Engineer: The surface this antibody Fv covers is a mostly helical patch of a Roseobacteraceae DNA primase, mixing aromatic side chains, methionines and acids.

Target: MRYLIVTCLALLPGATLAANPDCEVMGGIVDKIVAERVEGTEMMAAMETVAADYTGDQERFVGTIPHLTDWVYNGLPEEHLTAEAGQAFATQCAAQ

Starting binder: VH: QVQLVQSGAEVKKPGASVKVSCKASGYTSTYYTINWVRQAPGQGLEWMGWIDLYGGFTNYAQKVQGRVTMTADTSTSTAYMDLRSLRSDDTAVYYCARTFIGYSGSGMDVWGQGTTVTVSS VL: DIVMTQTPLSLSVTPGQPASISCKSSQSLSPVQPISWLYWYLQKPGQPPQLLIYKISNRASGVPDRFSGSGSGTDFTLKISRVEAEDVGIYYCMQETFFTATFGQGTKVEIK

Predicted structure:
Amino acid sequence: MRYLIVTCLALLPGATLAANPDCEVMGGIVDKIVAERVEGTEMMAAMETVAADYTGDQERFVGTIPHLTDWVYNGLPEEHLTAEAGQAFATQCAAQ
Amino acid sequence: QVQLVQSGAEVKKPGASVKVSCKASGYTSTYYTINWVRQAPGQGLEWMGWIDLYGGFTNYAQKVQGRVTMTADTSTSTAYMDLRSLRSDDTAVYYCARTFIGYSGSGMDVWGQGTTVTVSS
Amino acid sequence: DIVMTQTPLSLSVTPGQPASISCKSSQSLSPVQPISWLYWYLQKPGQPPQLLIYKISNRASGVPDRFSGSGSGTDFTLKISRVEAEDVGIYYCMQETFFTATFGQGTKVEIK
Repeated sequence: MRYLIVTCLALLPGATLAANPDCEVMGGIVDKIVAERVEGTEMMAAMETVAADYTGDQERFVGTIPHLTDWVYNGLPEEHLTAEAGQAFATQCAAQ
Repeated sequence: QVQLVQSGAEVKKPGASVKVSCKASGYTSTYYTINWVRQAPGQGLEWMGWIDLYGGFTNYAQKVQGRVTMTADTSTSTAYMDLRSLRSDDTAVYYCARTFIGYSGSGMDVWGQGTTVTVSS
Repeated sequence: DIVMTQTPLSLSVTPGQPASISCKSSQSLSPVQPISWLYWYLQKPGQPPQLLIYKISNRASGVPDRFSGSGSGTDFTLKISRVEAEDVGIYYCMQETFFTATFGQGTKVEIK
């Protein structure tokens, strides 16, 4: 585990266990988008609703929302629209 | 009609920097990204990175990470690509290309005319 | 980076005959992978590239129905059912996964 988190990726905050703060924020975005899709919200409206939560220091994530929304609405199969979707994203994102 | 118009050709020396502009016209959508793609003479396409015009999020290809900065000015609908520490193998045509989200149009569906950058001593 | 390998690199086709271009990714492009998409572009002589196919099999606006894309996992194919003179150029596949894109090497299509 310590060997795994020894980032040969020196500049990442990856000194923590599999965590990446930006990936965790985007995982939260994915969870919000999944909730909108499950509720039957139209894709563009979901985008706007989710974007409204990302203000101040988190405005820098607003640009990711269209890409994540497109993936959740048009790529992710319905059986993967679960409460775990954001965490699965964050885990794969951190492994990049 | 949607267009991307790029700045003119550049000739640079090794070690210099170049900044290419890409101005969007014909609409004012906030939900798109500008990709930068280059093509060395006689070679294939190489993706360099993208920037979104809404929040300024960027992602760069590993090969140019640390040498490239992509910025945008939303008031003029213009994206910029600044490539530093130029080498002769940076000689290429540099394209900007739009990805639009929210309709059926995924992928780079509108391309600029290209900007030739020549790096020679 | 995900490497995209196209075959063949060059293709000479009699007009009216079919053409098929293969694109193989070094990693699976699964819908459950975040932001994992496959595209085809055409660059005609002296022109910027243009989008042909997005998300594996969807034709971009204005693309004739003689072009079709298919595939899954690591193996993807672009087919041209009847090659025409205007189809001459270099065809590129491209993947996008986790905000990062890579192109194949290109396949030059010529009329013989």

Analyst: Numbering is sequential along each chain. Every structure, and every verdict on binding, is computed rather than measured.

Engineer: What about heavy G55E with F57N? Gly55 grazes target Glu59, Arg60 and Gly63; Phe57 rests on Gly63 and Thr64.

Analyst: The pair is predicted to impair binding severely. No reliable pose emerges, so crowding or lost aromatic packing are only guesses.

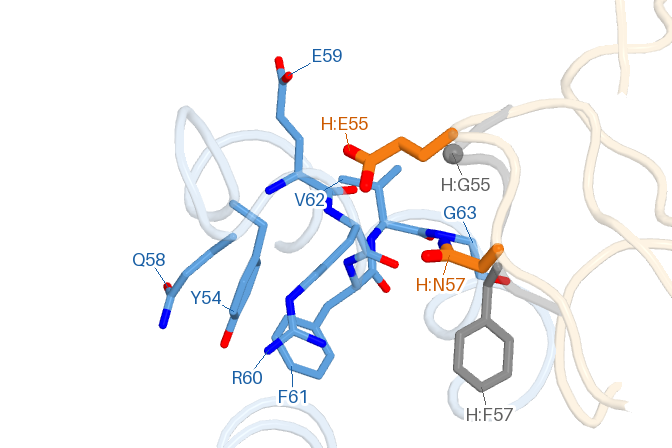
Heavy G55E and F57N overlaid on the earlier pose near target Glu59, Arg60 and Gly63, with old side chains gray, new orange and target residues blue. Here and below, any dashes link polar atoms that lie close in one sampled model; the description keeps to bonds found in a majority of the models.

Engineer: And light Q33K? Gln33's backbone hydrogen-bonds to target Trp71.

Analyst: It underperforms badly in silico. Without a trustworthy pose, contacts cannot explain why. The starting design remains our template, the best so far.

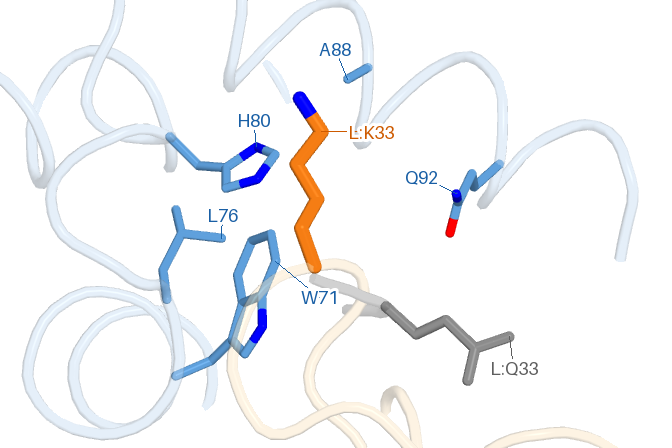
Light Q33K overlaid on the earlier pose near target Trp71 and Gln92.

Engineer: Suppose that glutamine takes light Q33E, alongside heavy Y103E, where tyrosine has no lasting contact.

Analyst: The modelled interface improves, and this becomes the template. Light Glu33 lies against target Gln92, while heavy Glu103 brushes Met43. Either mutation could be responsible.

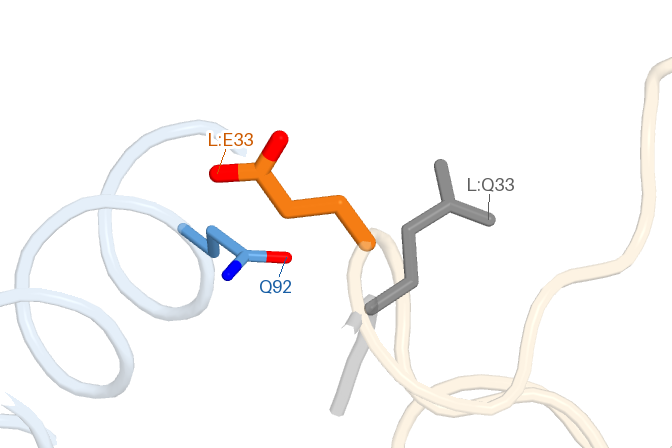
Light Q33E beside target Gln92.

Engineer: Light E33L with I35P? Glu33 meets target Gln92, and Ile35 touches Trp71 and Phe89.

Analyst: That is predicted to be deleterious. The pose shifts: Leu33 reaches target Trp71, Leu76 and Ala88, and Pro35 keeps only Trp71. The pair may reshape CDR-L1 unfavorably.

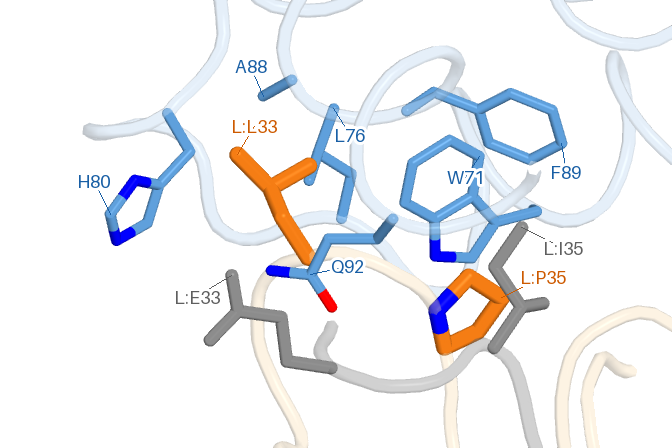
Light E33L and I35P near target Trp71, Leu76 and Phe89.

Engineer: Heavy G102T with light P34S? Gly102 skims target Met43 and Met44, and Pro34 skims Gln92.

Analyst: This variant outperforms the template in silico and replaces it. Thr102 settles on target Met44, and Ser34's backbone hydrogen-bonds to Trp71. Added packing or a backbone freed from proline's ring could help.

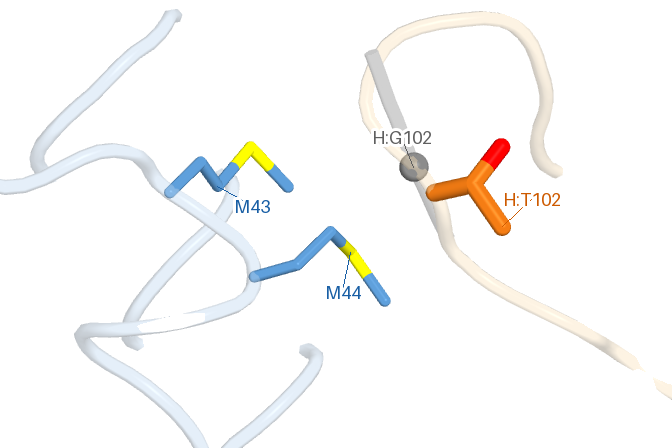
Heavy G102T beside target Met43 and Met44.

Engineer: How about light S34P with F99M? Ser34 has that bond, and Phe99, in CDR-L3, covers target Met26, Thr64, His67 and Leu68.

Analyst: The modelled interface deteriorates. Pro34 loses the bond, and Met99 retains only target His67. Both losses plausibly matter.

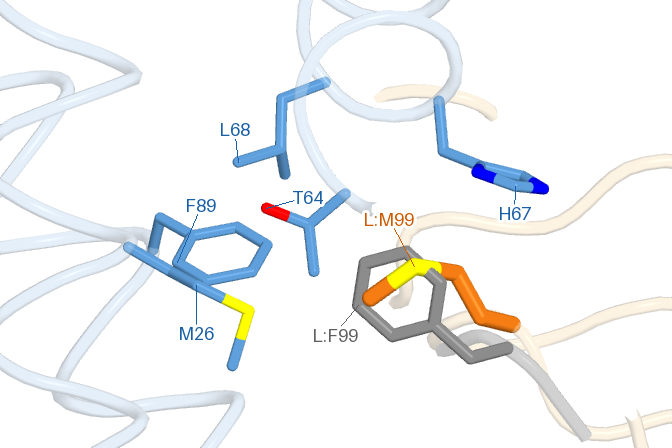
Light F99M near target Met26, Thr64, His67 and Leu68.

Engineer: Heavy S106T with light F98I? Ser106 grazes target Asp70; Phe98 sits against Phe89, Gln92, Cys93 and Gln96.

Analyst: Together they are predicted to impair binding greatly. Thr106 has no stable contact, while Ile98 meets target His67, Leu68 and Phe89. Losing the ring's coverage around Cys93 may be the cost.

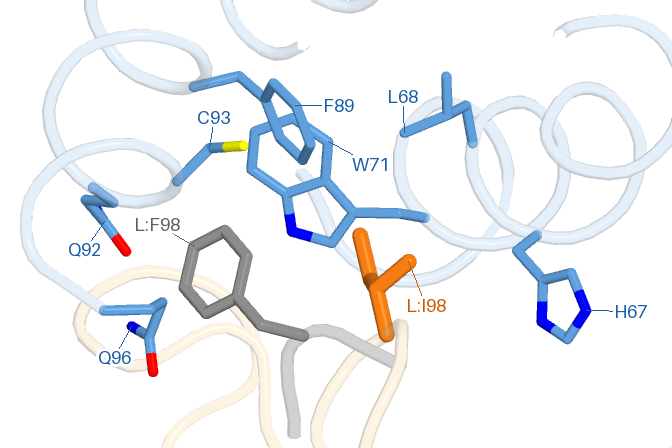
Light F98I near target His67, Phe89 and Cys93.

Engineer: Light I35L with F99A? Ile35 touches target Trp71 and Phe89, and Phe99 covers the His67 patch.

Analyst: In silico, this underperforms by a wide margin. Leu35 keeps both partners and adds target Gln92, but Ala99 loses steady contact, making the missing ring the likelier cause.

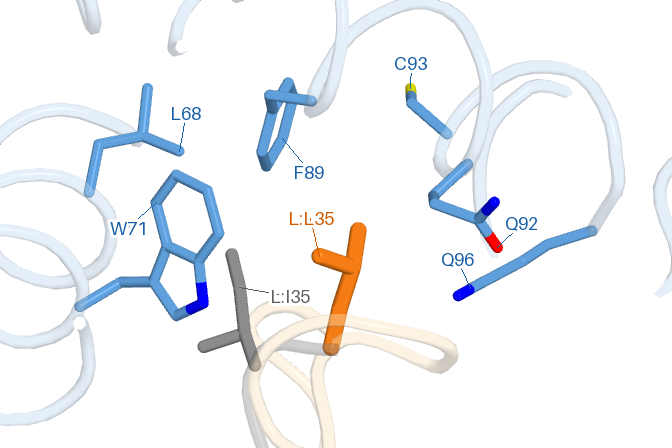
Light I35L near target Trp71, Phe89 and Gln92.

Engineer: Heavy D52T with T102Q? Asp52 hydrogen-bonds to target Gly63's backbone, and Thr102 rests on Met44.

Analyst: The pair is predicted to be beneficial and joins the template. Thr52 touches target Gly63 without the bond, and Gln102 only brushes Met43 and Met44. The benefit may be indirect: heavy Thr33 gains a hydrogen bond to target His67, and heavy Phe57 reaches target Asp22.

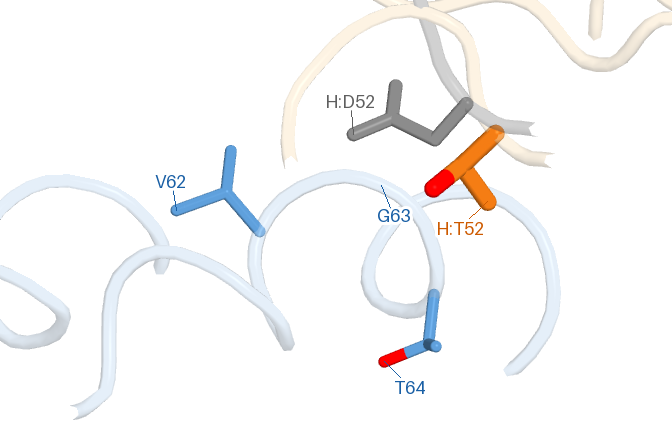
Heavy D52T beside target Val62, Gly63 and Thr64.

Engineer: Heavy S106F with light F99I? Ser106 still grazes target Asp70, and Phe99 now contacts His67 and Leu68.

Analyst: The modelled interface deteriorates sharply. Phe106 leans on target Asp70, while Ile99 moves to Cys93 and Gln96. A branched side chain may substitute poorly for a flat ring, though Phe106's bulk could contribute.

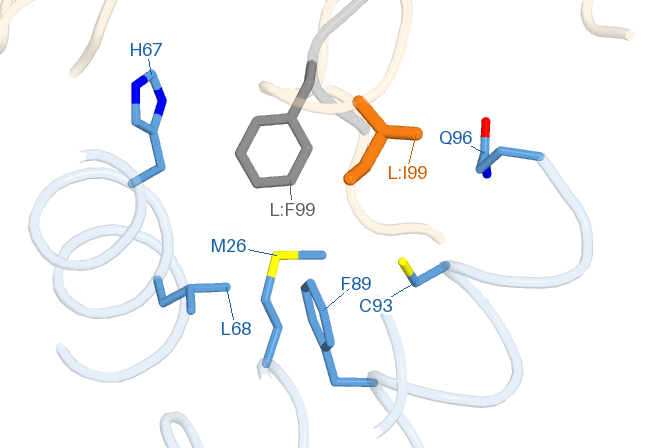
Light F99I near target His67, Cys93 and Gln96.

Engineer: What does light F99R do alone, replacing the same ring against target His67 and Leu68?

Analyst: It is predicted to be strongly deleterious. Arg99 hydrogen-bonds to target Cys93's backbone and touches Gln96, abandoning the old partners. This single mutation suggests that a polar bond elsewhere cannot replace the aromatic packing.

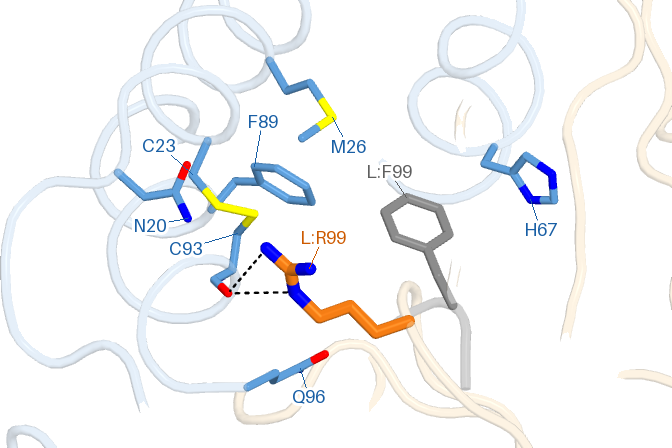
Light F99R near target His67, Cys93 and Gln96.

Engineer: Heavy T30R? Thr30, in CDR-H1, has no consistent target contact.

Analyst: It is predicted to improve binding and is carried forward. Arg30 forms a salt bridge with target Glu48, to which heavy Tyr31 now hydrogen-bonds. The long, positive side chain probably reaches an acid that threonine cannot.

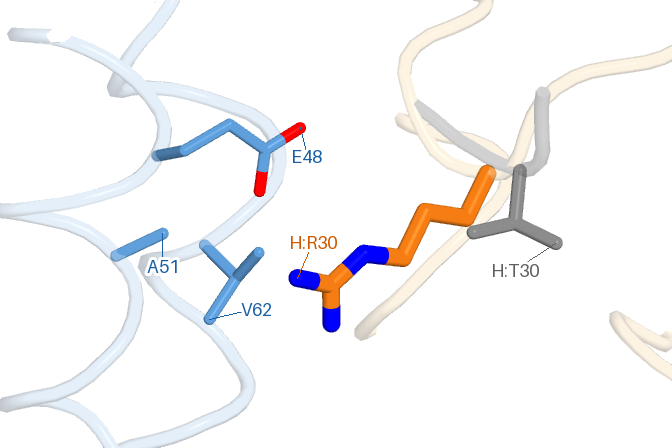
Heavy T30R near target Glu48, Ala51 and Val62.

Engineer: Heavy F57L with light V32I? Phe57 spans target Asp22, Met26, Arg60, Phe61 and Thr64; Val32 touches Pro77 and His80.

Analyst: This variant underperforms heavily in silico. Ile32 keeps its partners, but Leu57 merely skims target Arg60 and Thr64, the pose shifts, and the Glu48 salt bridge disappears. The broad ring probably helps seat the heavy chain.

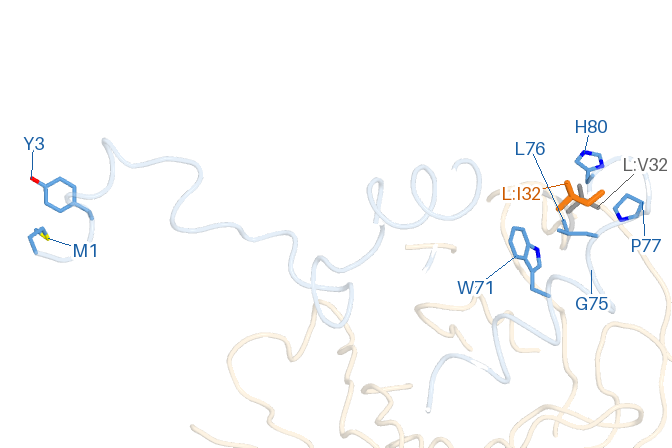
Light V32I near target Pro77 and His80.

Engineer: Heavy T33A with S106N? Thr33 hydrogen-bonds to target His67, and Ser106 lightly touches Asp70.

Analyst: These are predicted to impair binding substantially. Ala33 loses target His67, and Asn106 only grazes His67 and Asp70. Removing threonine's hydroxyl is a plausible cause, but the mutations are not separated.

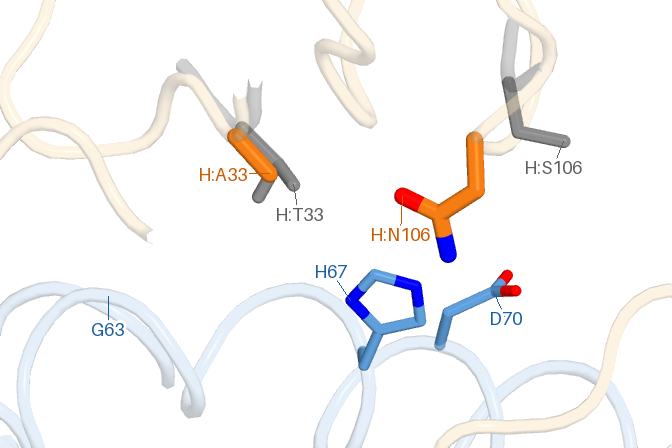
Heavy T33A and S106N near target His67 and Asp70.

Engineer: Heavy I101V with light V32I? Ile101, in CDR-H3, lies on target Pro66, His67 and Asp70; Val32 meets Pro77 and His80.

Analyst: The combination is predicted to be roughly neutral, so the template stays. Both positions keep their partners, suggesting tolerance for one carbon less or more, respectively.

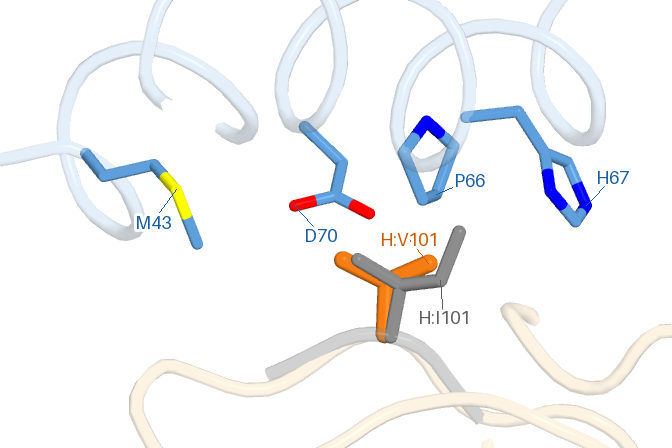
Heavy I101V near target Pro66, His67 and Asp70.

Engineer: And heavy I101L, from those same isoleucine contacts?

Analyst: Here the modelled interface deteriorates. Leu101 keeps target Asp70 but trades Pro66 and His67 for Met43 and Thr69. Isoleucine and valine branch next to the backbone, a shape that may fit better than leucine's.

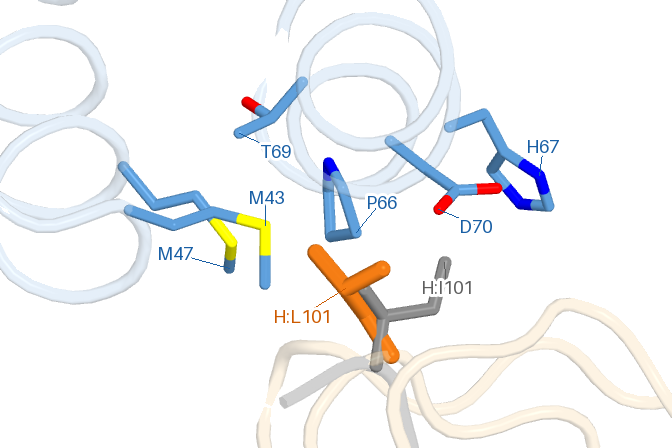
Heavy I101L near target Met43, Pro66, His67 and Thr69.

Engineer: Which design ranks highest overall?

Analyst: The template carrying heavy T30R, D52T, G102Q and Y103E with light Q33E and P34S. It far outperforms the start in silico, and its interface is confidently predicted.

Its sequence: VH: QVQLVQSGAEVKKPGASVKVSCKASGYTSRYYTINWVRQAPGQGLEWMGWITLYGGFTNYAQKVQGRVTMTADTSTSTAYMDLRSLRSDDTAVYYCARTFIQESGSGMDVWGQGTTVTVSS VL: DIVMTQTPLSLSVTPGQPASISCKSSQSLSPVESISWLYWYLQKPGQPPQLLIYKISNRASGVPDRFSGSGSGTDFTLKISRVEAEDVGIYYCMQETFFTATFGQGTKVEIK

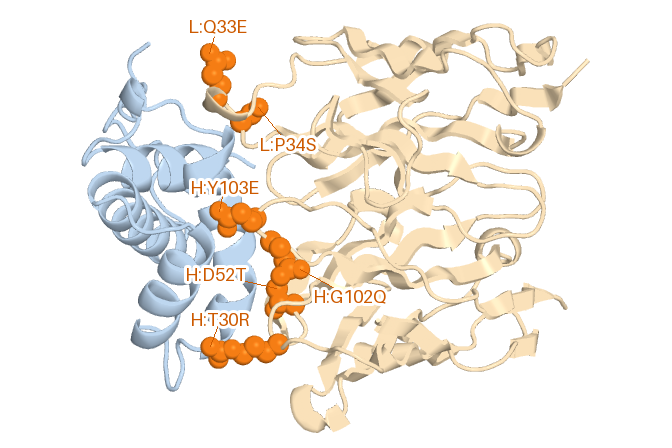
The final complex, with target pale blue, binder pale orange and side chains differing from the start as orange spheres.

Engineer: What does this target want from a binder?

Analyst: The predictions favor phenylalanine at light 99 against target His67, at light 98 around target Phe89 and Cys93, and at heavy 57 around target Phe61. Only light 99 has single-mutation support among these.

Around those rings, they favor arginine at heavy 30 for target Glu48, threonine at heavy 33 for target His67, and isoleucine or valine at heavy 101 over target Pro66. CDR-L1 covers target Trp71, and light Lys55, never varied, pairs with target Asp70. Light Glu33 and Ser34 and heavy Thr52, Gln102 and Glu103 are favored only as members of paired mutations.

The predictions argue against replacing those rings, against lysine at light 33, and against leucine at heavy 101. Prolines at light 34 or 35 and larger residues at heavy 55 or 106 also look risky, though accompanying mutations may share the blame.